Scientist: The target is a rhodanese-related sulfurtransferase from Desulfurobacteriaceae, possibly a single domain of it, and the binder is a nanobody, numbered sequentially along its chain.

Target: MSIEILIENLKEAIKADKEKPLYGNVDLHRARELIKELGAFVLDVRPPEHVERENAEEIGIPGAVYIPYPELPENLDRLPKPKNHPILVGCKTGKLANRVAGFLEAMGYVNVYVLDGDIDNLIECHRAHTEG

Starting nanobody: QVQLAESGGGLVQAGGSLRLSCAASGRTLSRFSAGWFRQAPGKERDFVAGISKSGEYTYYADSVKGRFTITRDNYKNTLYLQMDSLKPEDTAVYYCKGYRPIPGYTGSKAVWGQGTLVTVSS

Predicted complex (target, then binder):
Amino acid sequence: MSIEILIENLKEAIKADKEKPLYGNVDLHRARELIKELGAFVLDVRPPEHVERENAEEIGIPGAVYIPYPELPENLDRLPKPKNHPILVGCKTGKLANRVAGFLEAMGYVNVYVLDGDIDNLIECHRAHTEG
Amino acid sequence: QVQLAESGGGLVQAGGSLRLSCAASGRTLSRFSAGWFRQAPGKERDFVAGISKSGEYTYYADSVKGRFTITRDNYKNTLYLQMDSLKPEDTAVYYCKGYRPIPGYTGSKAVWGQGTLVTVSS
């Protein structure tokens, strides 16, 4: 990626931030809407030691992928090809997910959101709605 | 059907070493990440160590870093946990975790072994 492309990507991400409440940090209710209404790609980036029960991919959340944070550079081919595809990043607190969101925005993704809080809450919500 | 079988547990004195093995009857270990978990009496099952499918990335709980080493042999479809400098608080049933694909599904499902008991005496 050339420096010129990187500069353009950063300009677009900053422009998009002006139209996103809280720089795209969303609560559980909004996260579920992004998944249901927009087909958001869910990216669980927790290191394995932070996965208390199941990761988002193994529980079967539609469009969810588990890529532990250290493995992200070797798994970029698993990301959506369209750069405007909505991506919801989650971890344990949102802090690591916000770092990943910045990486994705530098790569040209313009529709990046972060779950504010523990992605286990999203996983438990999905489990509750699919059980029975 | 995929089955995981742990072995190598037993009684050892503090400061000693044990090597656990997890043998798979399917292709769970060669195609997926894998890990070790443990459950002490009266406690929840806790993460111990994990390893990526290629073996390039390893992960450890803080309580075992520097003492435990996870490895895999994809040709033998076997996962290992070398446990050195064992402490009484390492006493637990140790479980191997792997994954299997779900037919017609893009994700995977966890598969657990039956467990092997490790007892560390003071």

What is the site like?

Colleague: It is rich in glutamate. The target presents P48, E49, E57, E58, P70, E71, E74 and R78 on helices, Y66 on a strand, and R53, N55 and P68 in loops. All the structures and effects we discuss are computed predictions, unverified by measurement.

Scientist: How does the nanobody's K53->R look for predicted binding?

Colleague: Unremarkable, with binding about unchanged. This CDR2 lysine has no steady contact, and arginine only grazes the target's E74 and N75. We keep the starting design.

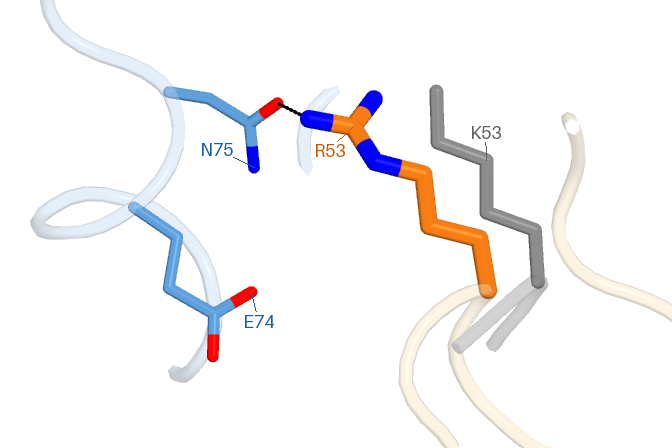
Binder K53->R near target E74 and N75, with the old side chain gray, the new one orange and target residues blue. Throughout, dashed lines are the polar contacts of just the one model drawn; only those that persist from model to model count as bonds in the text.

Scientist: Does F32->Y/E56->K weaken binding?

Colleague: No, it is predicted to strengthen it. In CDR2, the binder's E56 sits near the like charge of target E74, whereas lysine forms a salt bridge there. Position 32, in CDR1, has no steady contact either way. Turning repulsion into attraction is the likely explanation, though neither mutation is tried alone. This becomes the best design so far.

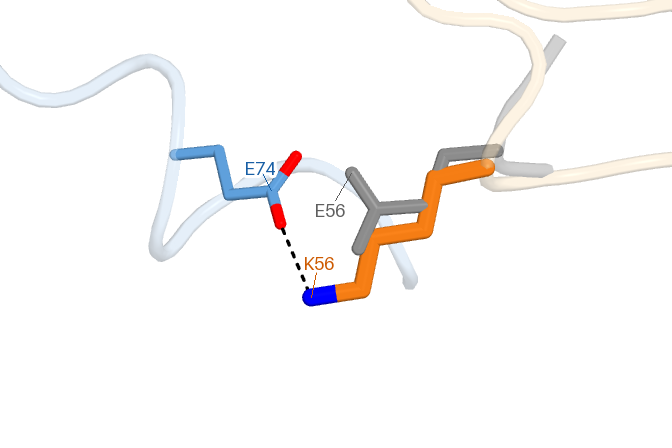
Binder E56->K beside target E74.

Scientist: Is S54->N/I102->S/A110->S predicted to be affinity-enhancing, affinity-reducing or neutral?

Colleague: Affinity-enhancing, in the model. In CDR3, A110 only brushes target E58, while serine's hydroxyl hydrogen-bonds to it. The binder's N54 now grazes target E74, and its position 102 still has no steady contact. Elsewhere, binder Y99 and P101 settle against target N55 and E57 respectively, while binder S108 loses its hydrogen bond to that E57. The new serine bond plausibly helps, but the credit can't be divided. All three mutations carry forward.

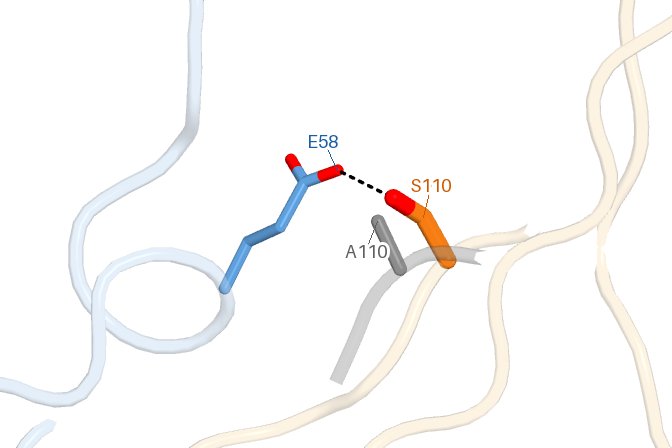
Binder A110->S beside target E58.

Scientist: If the Y99->F variant were made, would it lose grip on the target?

Colleague: No, its predicted grip would tighten. This CDR3 tyrosine lies against the target's N55, E58 and Y66, and hydrogen-bonds to N55. Phenylalanine gives up that bond, keeps the packing and extends it to target E57. That glutamate also gains a hydrogen bond from the backbone of binder S102, while losing its packing with binder P101. The ring's fit seems to matter more than the hydroxyl. F99 joins the best design so far.

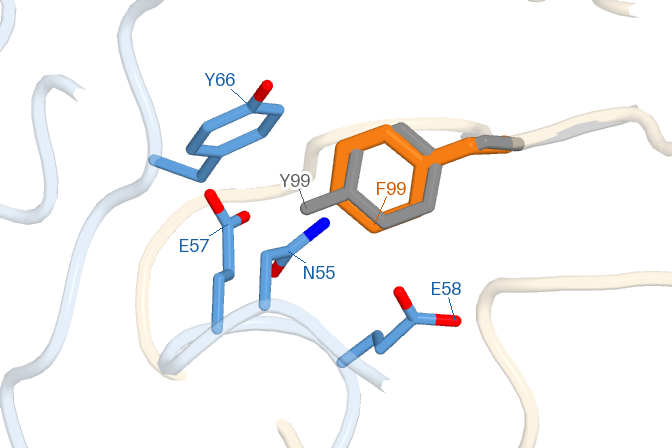
Binder Y99->F among target N55, E57, E58 and Y66.

Scientist: Briefly: Y59->P/K109->L and binding?

Colleague: It severely impairs predicted binding, so both are dropped. The binder's Y59, in CDR2, rests on target P48 and P70 and hydrogen-bonds to E71. Its K109, in CDR3, forms a salt bridge with target E57. Proline and leucine lack the groups for those polar bonds, but the variant has no reliable placement, so I can't tell which loss matters.

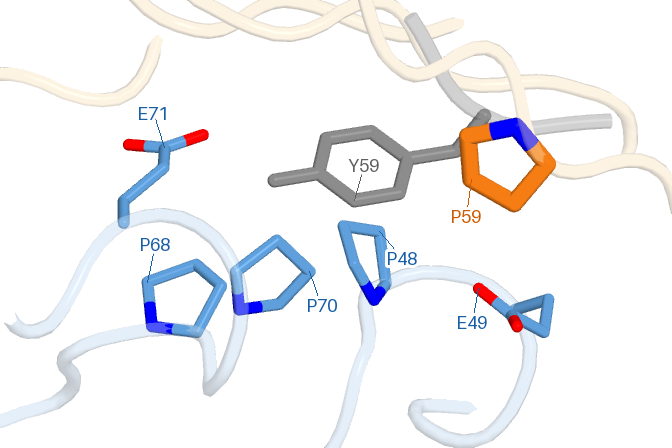
Binder Y59->P with target P48, E49, P68, P70 and E71.

Scientist: What is the expected binding outcome of S52->Y/P101->Y/S110->N?

Colleague: Probably much diminished binding. The binder's S52, in CDR2, lightly touches target E71, its P101 skims target E57 and R78, and its S110 hydrogen-bonds to target E58. The variant can't be positioned with confidence. Bulky tyrosines may crowd the interface, or asparagine may fit poorly where serine bonded. None is kept.

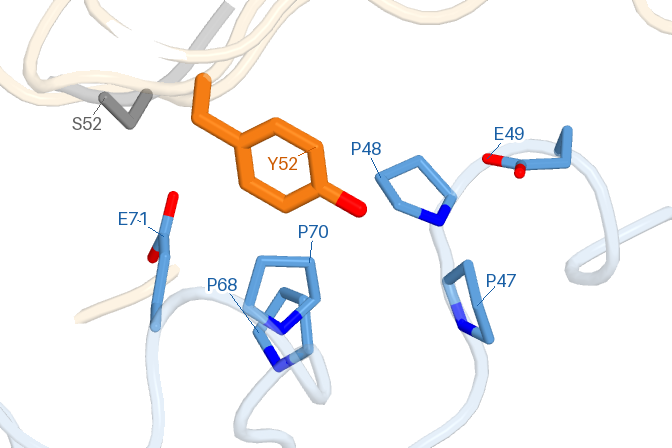
Binder S52->Y with target P47, P48, E49, P68, P70 and E71.

Scientist: How does T28->P/P103->T look?

Colleague: Unremarkable, with predicted binding about the same. Position 28, in CDR1, has no steady contact before or after. In CDR3, threonine at 103 just reaches target R78, unlike the proline, and binder S102 gains a hydrogen bond to target E57. Those additions bring no clear benefit, and the best design so far stands.

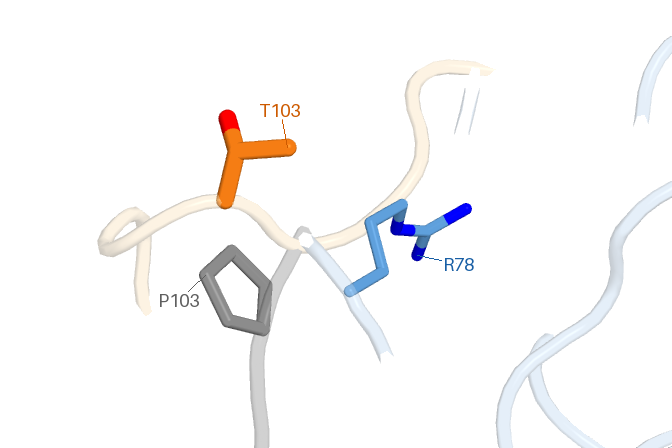
Binder P103->T near target R78.

Scientist: Does Y59->I/K97->N/F99->S weaken binding?

Colleague: Yes, greatly, according to the prediction, and no convincing bound arrangement emerges. The binder gives up the Y59 ring on the target's prolines, the salt bridge from K97 in CDR3 to target E58, and the F99 ring against target Y66 and its neighbors. Any of these losses could be responsible, and we keep none of the mutations.

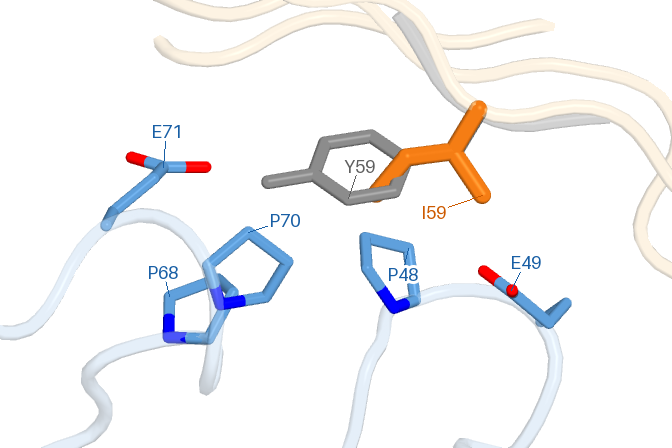
Binder Y59->I, laid onto the earlier design's pose, with target P48, E49, P68, P70 and E71.

Scientist: How would you classify the predicted effect of Y57->N/P101->L/S102->D on affinity?

Colleague: Affinity-reducing, in the model, so it is set aside. The binder's Y57, in CDR2, covers target P70, E71 and E74 and hydrogen-bonds to E74. The smaller asparagine retains only the packing on E71, and binder K56 loses its salt bridge to target E74. Leucine at 101 merely grazes target R78. Aspartate at 102 loses the backbone bond to target E57, perhaps through charge repulsion. Both loops give up contacts, so the blame can't be assigned.

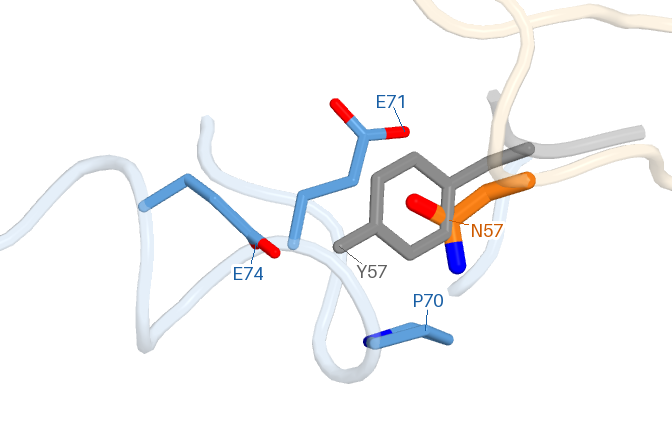
Binder Y57->N beside target P70, E71 and E74.

Scientist: Would a Y57->W/K97->R/F99->Y variant lose grip?

Colleague: Yes, its predicted grip would loosen a great deal, although much of the interface survives. The binder's W57 still lies on target P70 and E71 and hydrogen-bonds to E74, but no longer packs against it. Binder R97 keeps the salt bridge to target E58. Binder Y99 regains its bond to target N55 and loses packing on E57, while binder S108 gains a backbone-to-backbone bond with that glutamate. Restoring Y99 undoes an earlier gain, but the contacts don't explain so large a drop. We discard the variant.

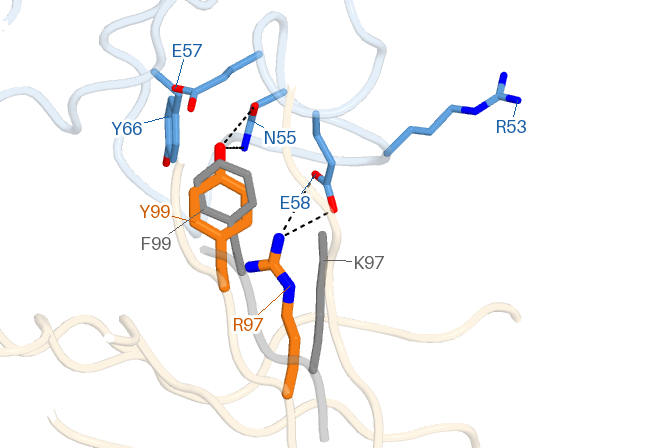
Binder F99->Y and K97->R with target R53, N55, E57, E58 and Y66.

Scientist: Briefly: Y59->K and binding?

Colleague: It badly impairs predicted binding, leaving no trustworthy placement. Lysine might seem suited to target E71, but it lacks tyrosine's flat face for lying on target P48 and P70. This mutation comes alone, so it shows that the prediction depends on position 59. Losing that ring could also account for the steps with proline and isoleucine there. Y59 stays.

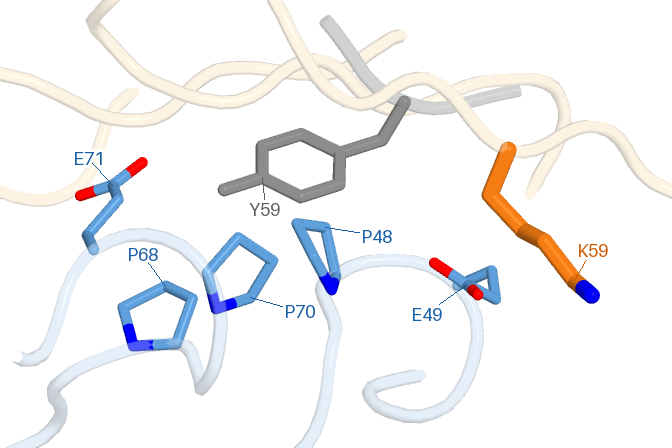
Binder Y59->K with target P48, E49, P68, P70 and E71.

Scientist: What is the expected outcome of S52->L/Y57->N/F99->W?

Colleague: Probably far weaker binding, with the nanobody's position uncertain. Leucine adds bulk where binder S52 skims target E71, asparagine removes the binder's ring over target P70, E71 and E74, and tryptophan may be too large for the space F99 fills. These causes can't be separated, and nothing carries forward.

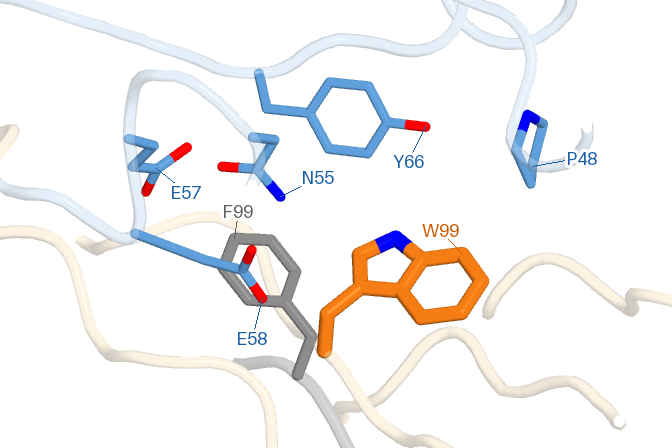
Binder F99->W with target P48, N55, E57, E58 and Y66.

Scientist: How does S52->M/N54->D/F99->M look for binding?

Colleague: Very poor; predicted binding deteriorates sharply, and the complex can't be modelled reliably. Aspartate brings negative charge to where binder N54 grazes target E74, and flexible methionine replaces the binder's F99 ring. Every larger residue tried at binder position 52 accompanies a steep drop, which hints at limited room, though other mutations are always present. This variant is dropped too.

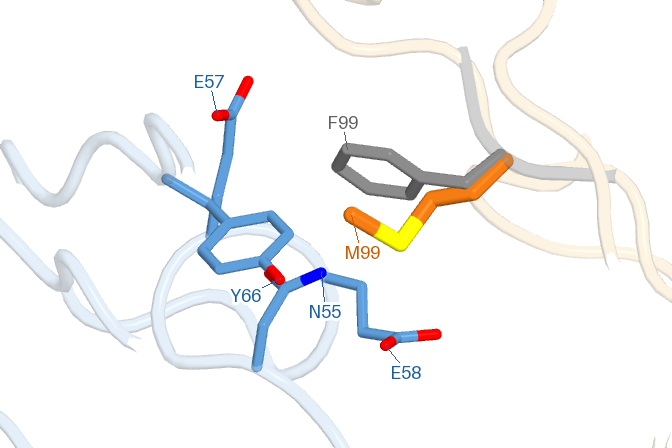
Binder F99->M, laid onto the earlier design's pose, with target N55, E57, E58 and Y66.

Scientist: Does G107->P/K109->Y weaken binding?

Colleague: No, the prediction is stronger binding. The binder loses K109's packing and salt bridge with target E57, and neither new residue makes steady contact. Between them, though, binder S108 gains a hydrogen bond to the backbone of target E57. Proline may stiffen CDR3 in a useful shape, but the contacts don't settle the cause. The K109 salt bridge appears dispensable here, and this is now the best design so far.

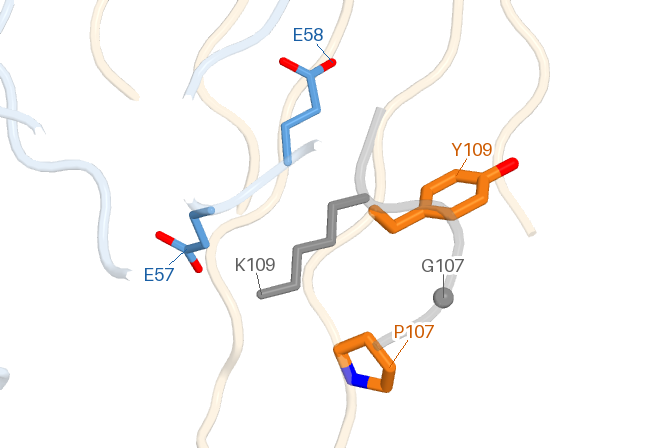
Binder G107->P and K109->Y near target E57 and E58.

Scientist: Is K53->R/P103->T expected to be affinity-enhancing, affinity-reducing or neutral?

Colleague: Roughly neutral in the prediction, as each was in its earlier step. The binder's R53 brushes target N75, where lysine had no steady contact, and its position 103 has none either way. Binder S102 gains hydrogen bonds to target E57 and R78, without evident benefit. Neither mutation is adopted.

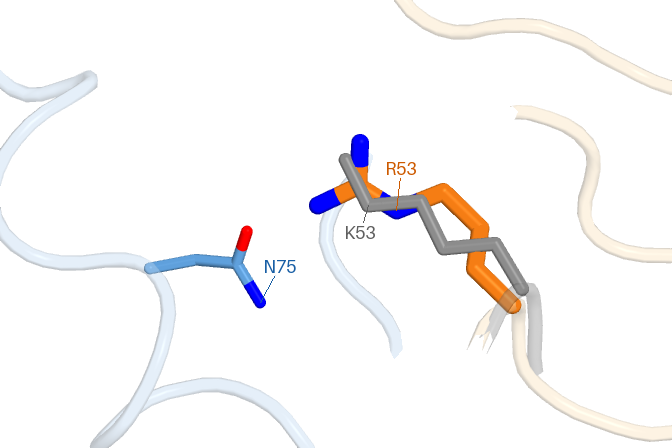
Binder K53->R near target N75.

Scientist: Would T28->P/R31->D loosen the grip?

Colleague: No, the predicted grip stays about the same. Neither CDR1 position makes steady contact before or after, which may be why even a charge reversal is tolerated. Binder N54 picks up a hydrogen bond to target E74, but the best design so far is unchanged.

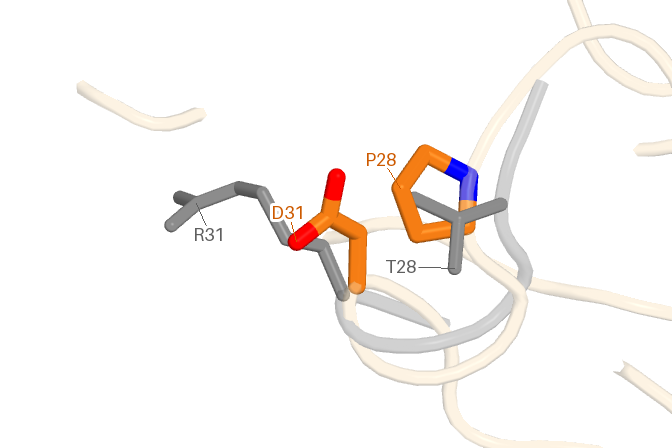
Binder T28->P and R31->D, with no target residue close enough to be drawn.

Scientist: Which design is best overall?

Colleague: The one carrying F32->Y/S54->N/E56->K/Y99->F/I102->S/G107->P/K109->Y/A110->S. Its predicted binding is far better than the starting nanobody's, and its interface is modelled with confidence.

Final nanobody: QVQLAESGGGLVQAGGSLRLSCAASGRTLSRYSAGWFRQAPGKERDFVAGISKNGKYTYYADSVKGRFTITRDNYKNTLYLQMDSLKPEDTAVYYCKGFRPSPGYTPSYSVWGQGTLVTVSS

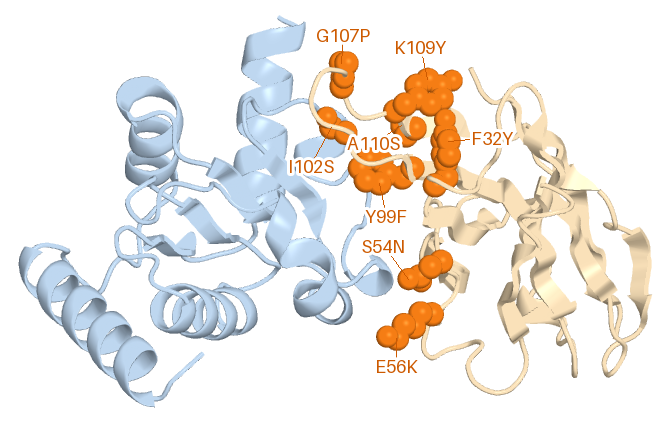
The final complex, with the target pale blue, the binder pale orange and side chains that differ from the start as orange spheres.

Scientist: So what does this target want from a binder?

Colleague: The predictions favor aromatic rings on its prolines. Binder Y59 lies on target P48 and P70 and bonds to E71, while binder Y57 covers target P70, E71 and E74. Framework F47 rests on target P48 and E49, though it is never varied. At binder position 99, phenylalanine is preferred to tyrosine against target N55, E57, E58 and Y66.

They also favor well-placed partners for the target's glutamates: binder K56 for E74, binder K97 and S110 for E58, and hydrogen bonds from binder S102 and S108 to E57, each involving backbone. Binder P107 and Y109 are favored as a pair, despite making no steady contact.

The clearest thing to avoid is replacing binder Y59, even with a positive charge. With less certainty, since these mutations come in groups, the predictions disfavor replacing binder Y57 or K97, enlarging binder S52, and putting acidic side chains at binder positions 54, 56 or 102, close to the target's glutamates.